Tuning a nanobody against a Flavobacteriaceae Hpt domain-containing protein

The target, an Hpt domain-containing protein from Flavobacteriaceae: MDEVPNLDYICKLSAGNVTIKNKLINILKEEFPQDVINYHRKINNNELIEASQNVHKIKHKIMILGLVEDYNLSIKHELSLKENNIFFKEDFEIILKKISDYIIKIQE

The starting binder, a 120-residue nanobody: QVQLQESGGGLVQAGGSLRLSCAASGRTFDIPMMAWFRQTPGKEREFVAAILWWSGATLYADSVKGRLTISRGNAKNTVSLQMNVLKPDDTAVYYCAAAVVIDNVLEQYWGQGTQVTVSS

This is the structural model for those sequences.
């Protein structure tokens, strides 16, 4: 089942408050690109334990964008990185790309 | 199942302070976000404040900014709402809410609410 990112949870949390909805969206737009840069830096430097910490932060953003299956995959990747294993690396890149493409399109 | 339990409500004079707490308990789970809402009779629930677990970032409704402070509690999976300089308009039932992941299912849970009454 192909999941698509969405704002359903953010809308529920904001309960019709457009200002709060926009603040949540802006937090994602500001944080996520830096999260990806930090993650890639750690992966490229073979600092896999530190990369797992970056995945830990990223997985929460995956979840609030409604990507439940991708969230589960990110947990597996986080755990694998703690064991110095990059088995899920390519799958995780697909998730990162999906979210990066989505946040560019979000209208406030 | 997940249960949210609020505490700390009550009666207070205008200008006074209250501290609300909310604890999440139940099955093993992940909570990326906890929030407070409030409701007066005849109106819809109003967002008050939220805290994002991954960064500690906080969000506030304009009506409460500077007077109410959301923070992580000392115990696991708890959140507090420090309420200062209370006004009669702050009178409402305050609800704790959490986004919770259990078994890869994202759901929003609500507490039963705690009454805050601010007398003039």
């Amino acid at each position: 089942m192909d999941e698509v990112p969405n704002l359903d949870y953010i809308c529920k949390l904001s309960a019709g408050n457009v200002t709060i909805k926009n603040k949540l969206i802006n937090i994602l737009k500001e944080e996520f690109p830096q999260d990806v840069i930090n993650y890639h830096r750690k992966i490229n430097n073979n600092e896999l334990i530190e990369a797992s910490q970056n995945v830990h932060k990223i997985k929460h953003k995956i979840m609030i964008l409604g990507l439940v299956e991708d969230y589960n995959l990110s947990i597996k990747h986080e755990l694998s990185l703690k064991e110095n294993n990059i088995f899920f690396k390519e799958d995780f890149e697909i998730i990162l790309k999906k979210i990066s493409d989505y946040i560019i399109k979000i209208q406030e | 199942q997940v249960q949210l339990q609020e505490s700390g409500g009550g009666l207070v004079q205008a200008g006074g302070s209250l501290r609300l707490s909310c604890a999440a308990s139940g099955r093993t789970f992940d909570i990326p976000m906890m929030a407070w809402f409030r409701q007066t009779p005849g109106k819809e629930r109003e967002f008050v404040a939220a805290i994002l677990w991954w960064s500690g970032a906080t969000l506030y409704a304009d009506s409460v900014k500077g007077r109410l402070t959301i923070s992580r509690g000392n115990a696991k999976n708890t959140v507090s709402l420090q309420m200062n300089v209370l006004k009669p308009d702050d009178t409402a039932v305050y609800y704790c809410a959490a986004a919770v992941v259990i078994d890869n299912v994202l759901e929003q849970y609500w507490g039963q609410g705690t009454q805050v009454t601010v007398s003039s």

The site was mostly helical, with greasy target residues such as L13, I20, L24, I27, M63 and I64 alongside Y9, K23, E31, H60 and Y71. Numbering is sequential along each chain, and substitutions are always in the binder. All structures and binding effects here were inferred by computation, not observed. Each round started from the best design so far, the reference.

Round 1 tried P32→G + N104→Y + L106→F, and this variant seemed, by prediction, to bind less strongly than the reference. In CDR1, glycine gave up proline's contact with target H60. In CDR3, Y104 lost the hydrogen bond to target N72, while F106 reached further, to target G66 and V68. The losses may have outweighed that extra reach.

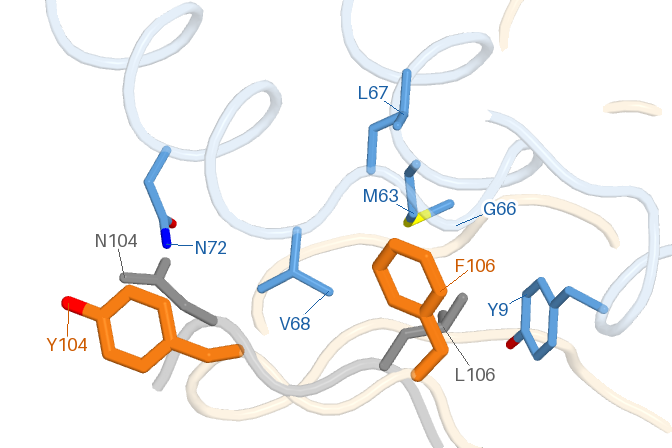
L106→F and N104→Y near target Y9, M63, V68 and N72, with old side chains gray, new ones orange and target residues blue. The close-ups each come from a single predicted structure, whose polar contacts are dashed; only those that persist from model to model count as bonds in the text.

Round 2, A98→H in CDR3, left the binder predicted to stick much as before. Alanine had no steady contact and histidine only grazed target Y9, which suggested a peripheral position. The reference was kept.

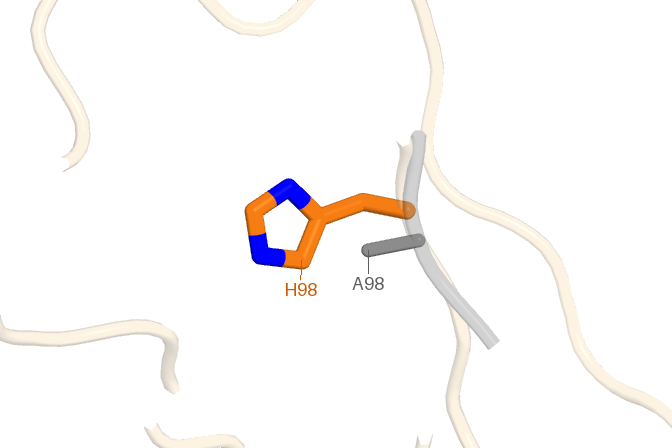
A98→H, with no target residue close enough to be drawn.

In round 3, M33→P + L59→Y + L106→Y greatly weakened predicted binding. M33 had rested on target L13, L59 in CDR2 on target K23, L24 and I27, and L106 on target Y9 and M63. The variant could not be placed reliably, so the cause stayed unclear.

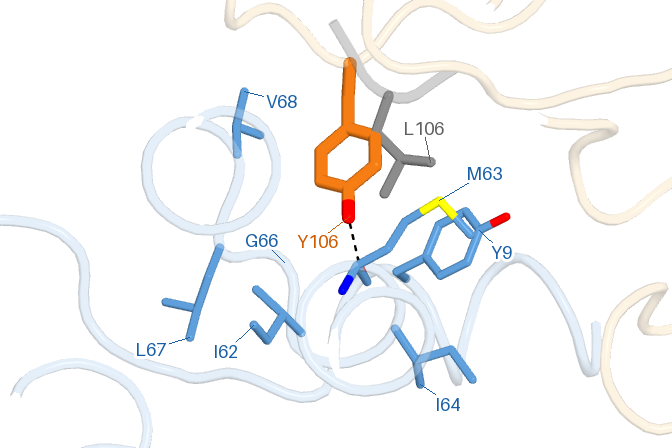
L106→Y near target Y9, M63, I64 and V68.

Round 4's Q108→R variant, set against the reference, was a weaker binder in the model. This CDR3 glutamine had skimmed target K12 and L13, and arginine added a hydrogen bond to the K12 backbone. That gain did not explain the decline, though a positive charge beside a lysine may have been costly.

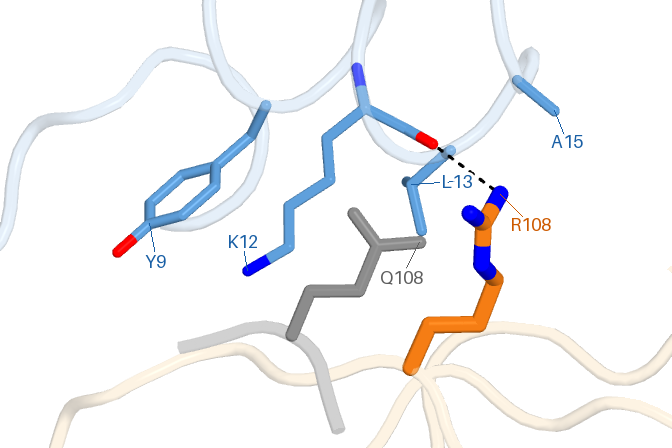
Q108→R near target Y9, K12, L13 and A15.

Round 5 brought M33→R + A35→G + W54→Y, which appeared to bind far less strongly in the prediction. No dependable complex emerged. W54 in CDR2 had hydrogen-bonded to target E31 and lain against H60, K61 and I64, whereas binder A35 had no steady contact. Putting arginine where methionine met target L13 was one plausible problem.

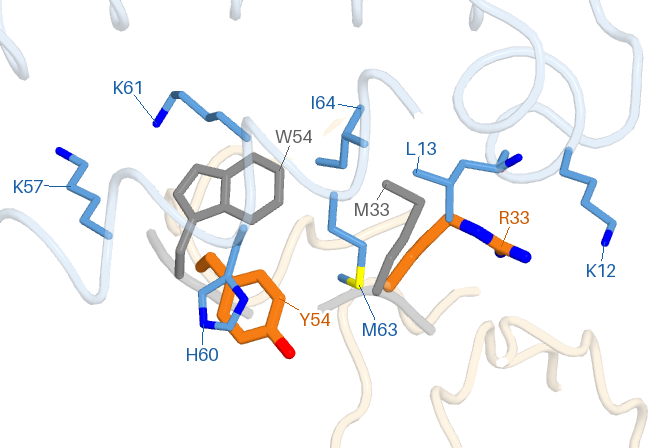
W54→Y and M33→R near target L13, H60, K61 and I64.

Round 6, P32→V + A99→Q + N104→G, was predicted to hold on about as tightly as the reference, which stayed. V32 only brushed target H60 and I64, and G104 dropped the hydrogen bond to target N72, but Q99 in CDR3 gained contact with target L13. Gains and losses may have cancelled.

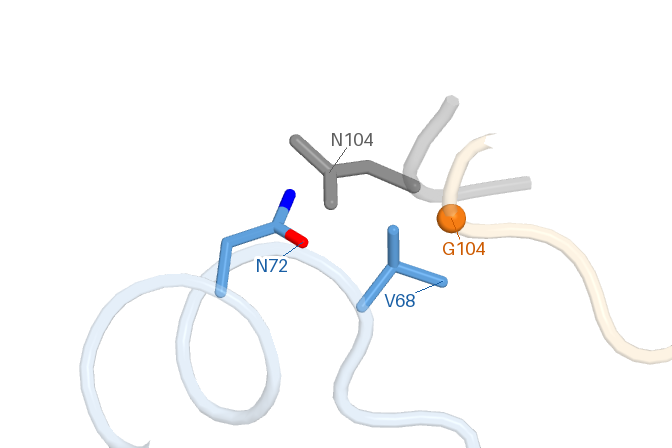
N104→G near target V68 and N72.

In round 7, P32→I improved predicted binding and became the reference. Both residues sat against target H60, so the contacts alone did not show why. A larger, branched hydrophobic side chain perhaps filled the space by target H60, M63 and I64 better.

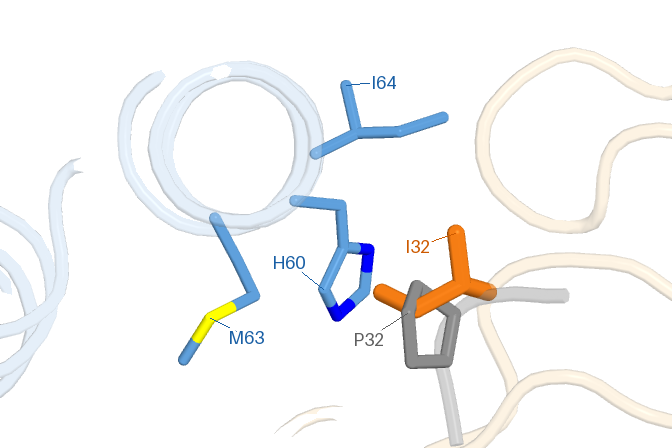
P32→I near target H60, M63 and I64.

Round 8's D30→S + L52→F + N104→R variant was computed to be a weaker binder than the new reference. Position 30 in CDR1 touched the target lightly either way, and F52 in CDR2 kept leucine's partners, target L24 and I27. R104 lost the hydrogen bond to target N72, and framework F37 left target A15. No single cause stood out.

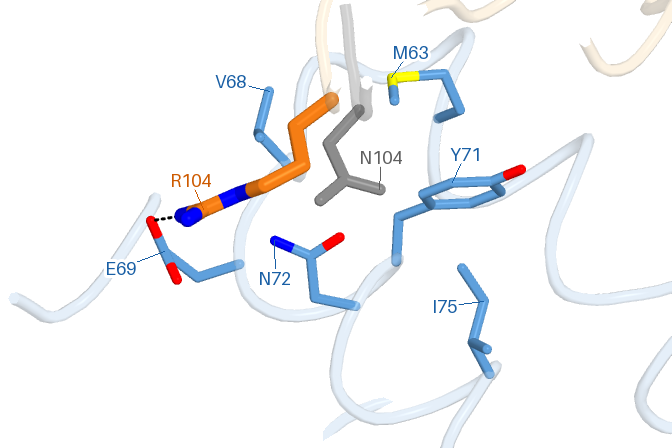
N104→R near target V68, Y71 and N72.

Round 9 tried I32→P + V101→P + V105→E, and the modelled binding was less strong. P32 leaned on target I64 instead of H60. In CDR3, P101 lost valine's snug contact with target M63 and Y71, and E105 merely brushed target V68. Binder D30 gained a salt bridge to target K59, but the lost packing probably mattered more.

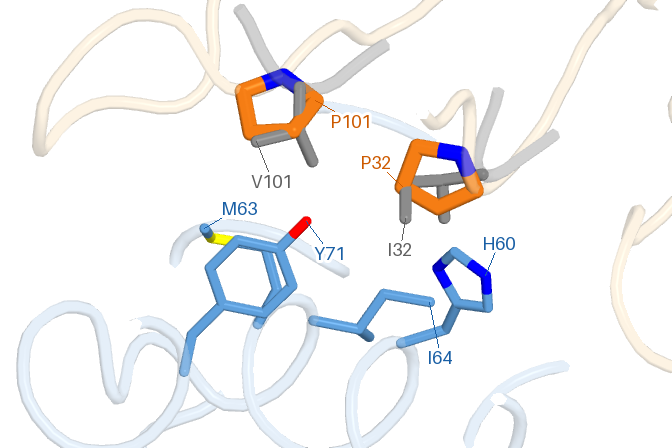
I32→P and V101→P near target H60, M63, I64 and Y71.

Round 10, W54→A + N104→T + L106→Y, made the binder stick more tightly in the prediction, and all three were carried forward. A54 gave up the hydrogen bond to target E31 and settled against target K57 and H60. T104 touched target N72 without a hydrogen bond, and Y106 kept leucine's partners. Binder I32 now reached target I64, and binder A57 reached target I27, so removing the bulky tryptophan may have let the loops sit closer.

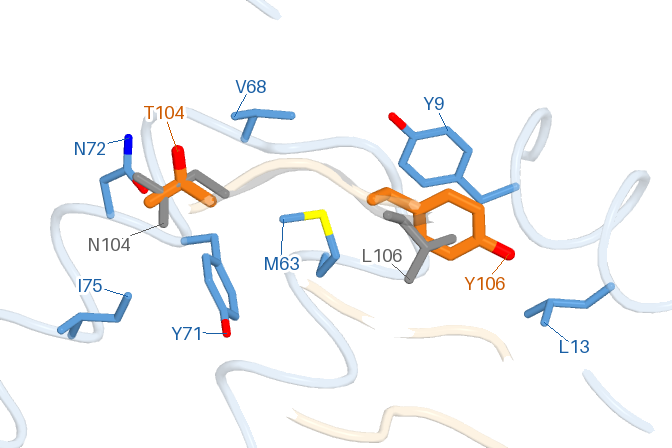
N104→T and L106→Y near target Y9, M63, V68 and N72.

In round 11, I32→T + A57→K + L59→F sharply weakened predicted binding, leaving no trustworthy placement. All three original residues had made nonpolar contacts, I32 with target H60 and I64, and A57 and L59 around target I27. Added polarity, charge or bulk could each have disrupted them.

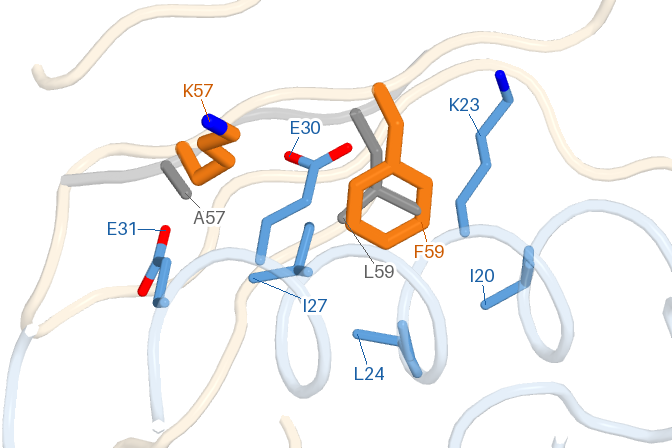
L59→F and A57→K near target K23, L24, I27 and E31.

Round 12's I31→V + L52→P + A54→T variant came out as a weaker predicted binder. V31 in CDR1 still grazed target H60, and T54 kept alanine's partners. P52, however, lost leucine's contact with target I27, and binder I32 came off target I64. Proline may have distorted CDR2 as well as shortening its reach.

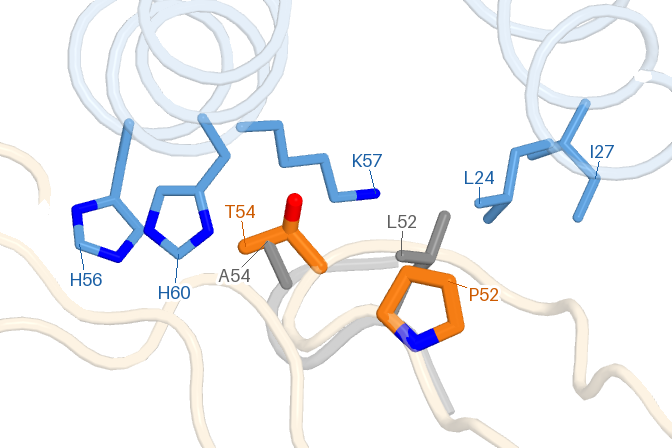
A54→T and L52→P near target L24, I27, K57 and H60.

Round 13 tried I32→Q, which was expected to bind far less strongly. Isoleucine had nestled against target H60 and I64, whereas glutamine only skimmed target Y9, H60 and M63. Binder D30 also lost its contact with target H60 and its hydrogen bond to Y71. A polar amide apparently could not hold CDR1 against this patch.

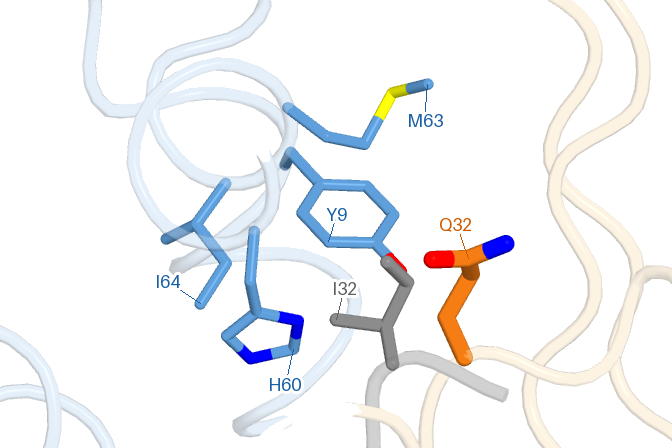
I32→Q near target Y9, H60, M63 and I64.

Round 14, A57→S + V105→E + Y106→L, tightened the predicted grip and became the reference. Binder S57 traded contact with target I27 for a hydrogen bond to target E31, as binder S55 lost its own. E105 hydrogen-bonded to target Y9, where valine had made no steady contact. The restored L106 lay against Y9 and bonded to it through its backbone. These polar links plausibly helped, although E105 had found no such partner in round 9.

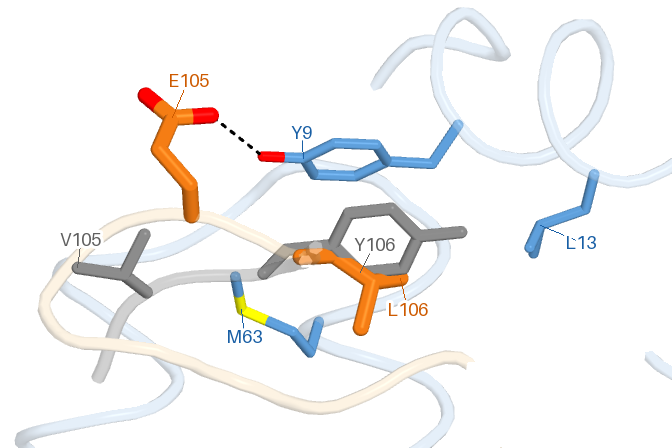
Y106→L and V105→E near target Y9, L13 and M63.

In round 15, S55→M + L59→H + Q108→E greatly weakened computed binding, and the binder's position became uncertain. S55 and Q108 had only light contacts, while L59 had covered target L24 and I27. Every ring tried at binder position 59 had accompanied such a collapse, though never as a lone substitution.

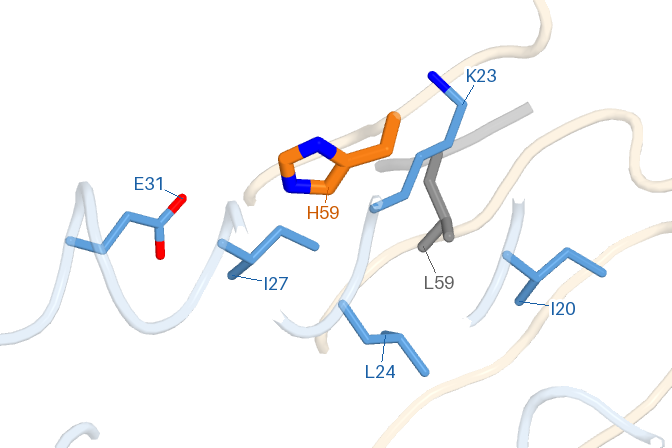
L59→H near target K23, L24 and I27.

Round 16's I31→L + A54→F + T104→G variant was modelled as a far weaker binder. Positions 31 and 104 remained marginal contacts. F54 spread over target H60, K61 and I64, much as tryptophan had, and binder D30 lost its hold on H60. Despite contacts gained elsewhere, the ring may have crowded CDR1.

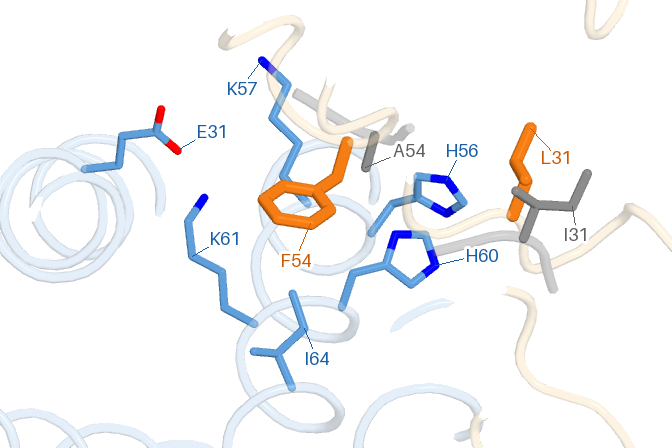
A54→F and I31→L near target K57, H60, K61 and I64.

Round 17 tried D30→S + T58→V + L106→M, and predicted binding was less strong. S30 lost aspartate's hydrogen bonds to target H60 and Y71, while position 58 in CDR2 still just brushed target I27. M106 added contact with target M63, but both its backbone and binder E105 lost their hydrogen bonds to target Y9. Those losses likely explained the decline.

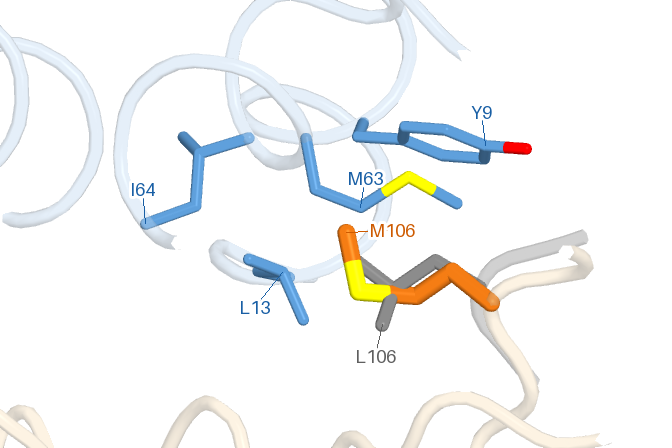
L106→M near target Y9, L13, M63 and I64.

The best design overall was that of round 14, carrying P32→I + W54→A + A57→S + N104→T + V105→E. It was predicted to bind far better than the start, with a confidently modelled interface.

Its sequence: QVQLQESGGGLVQAGGSLRLSCAASGRTFDIIMMAWFRQTPGKEREFVAAILWASGSTLYADSVKGRLTISRGNAKNTVSLQMNVLKPDDTAVYYCAAAVVIDTELEQYWGQGTQVTVSS

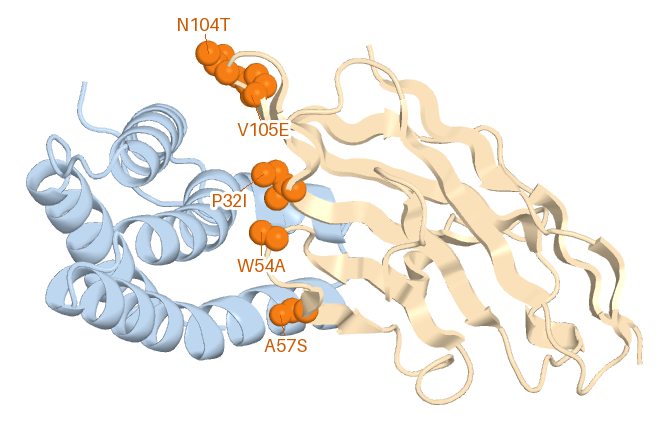
The whole final complex, with the target pale blue, the binder pale orange and side chains that differ from the start as orange spheres.

For this target, the predictions favored a branched hydrophobic residue at binder position 32 against target H60 and I64, the best isolated lesson. Further nonpolar contact came from binder M33 on target L13, F47 on I20, L59 on L24 and I27, and V101 on M63 and Y71. Small side chains suited CDR2, with binder A54 beside target H60 and S57 bonding to target E31.

The favored polar anchors were binder D30 to target H60 and Y71, binder E105 and the L106 backbone to target Y9, and the framework's D62 and Y60 backbone to target K23. The predictions argued against glutamine at binder position 32 and arginine at 108. More tentatively, since these came only in combinations, they disfavored rings at 54 or 59, proline at 52 or 101, and replacing M33 or D30.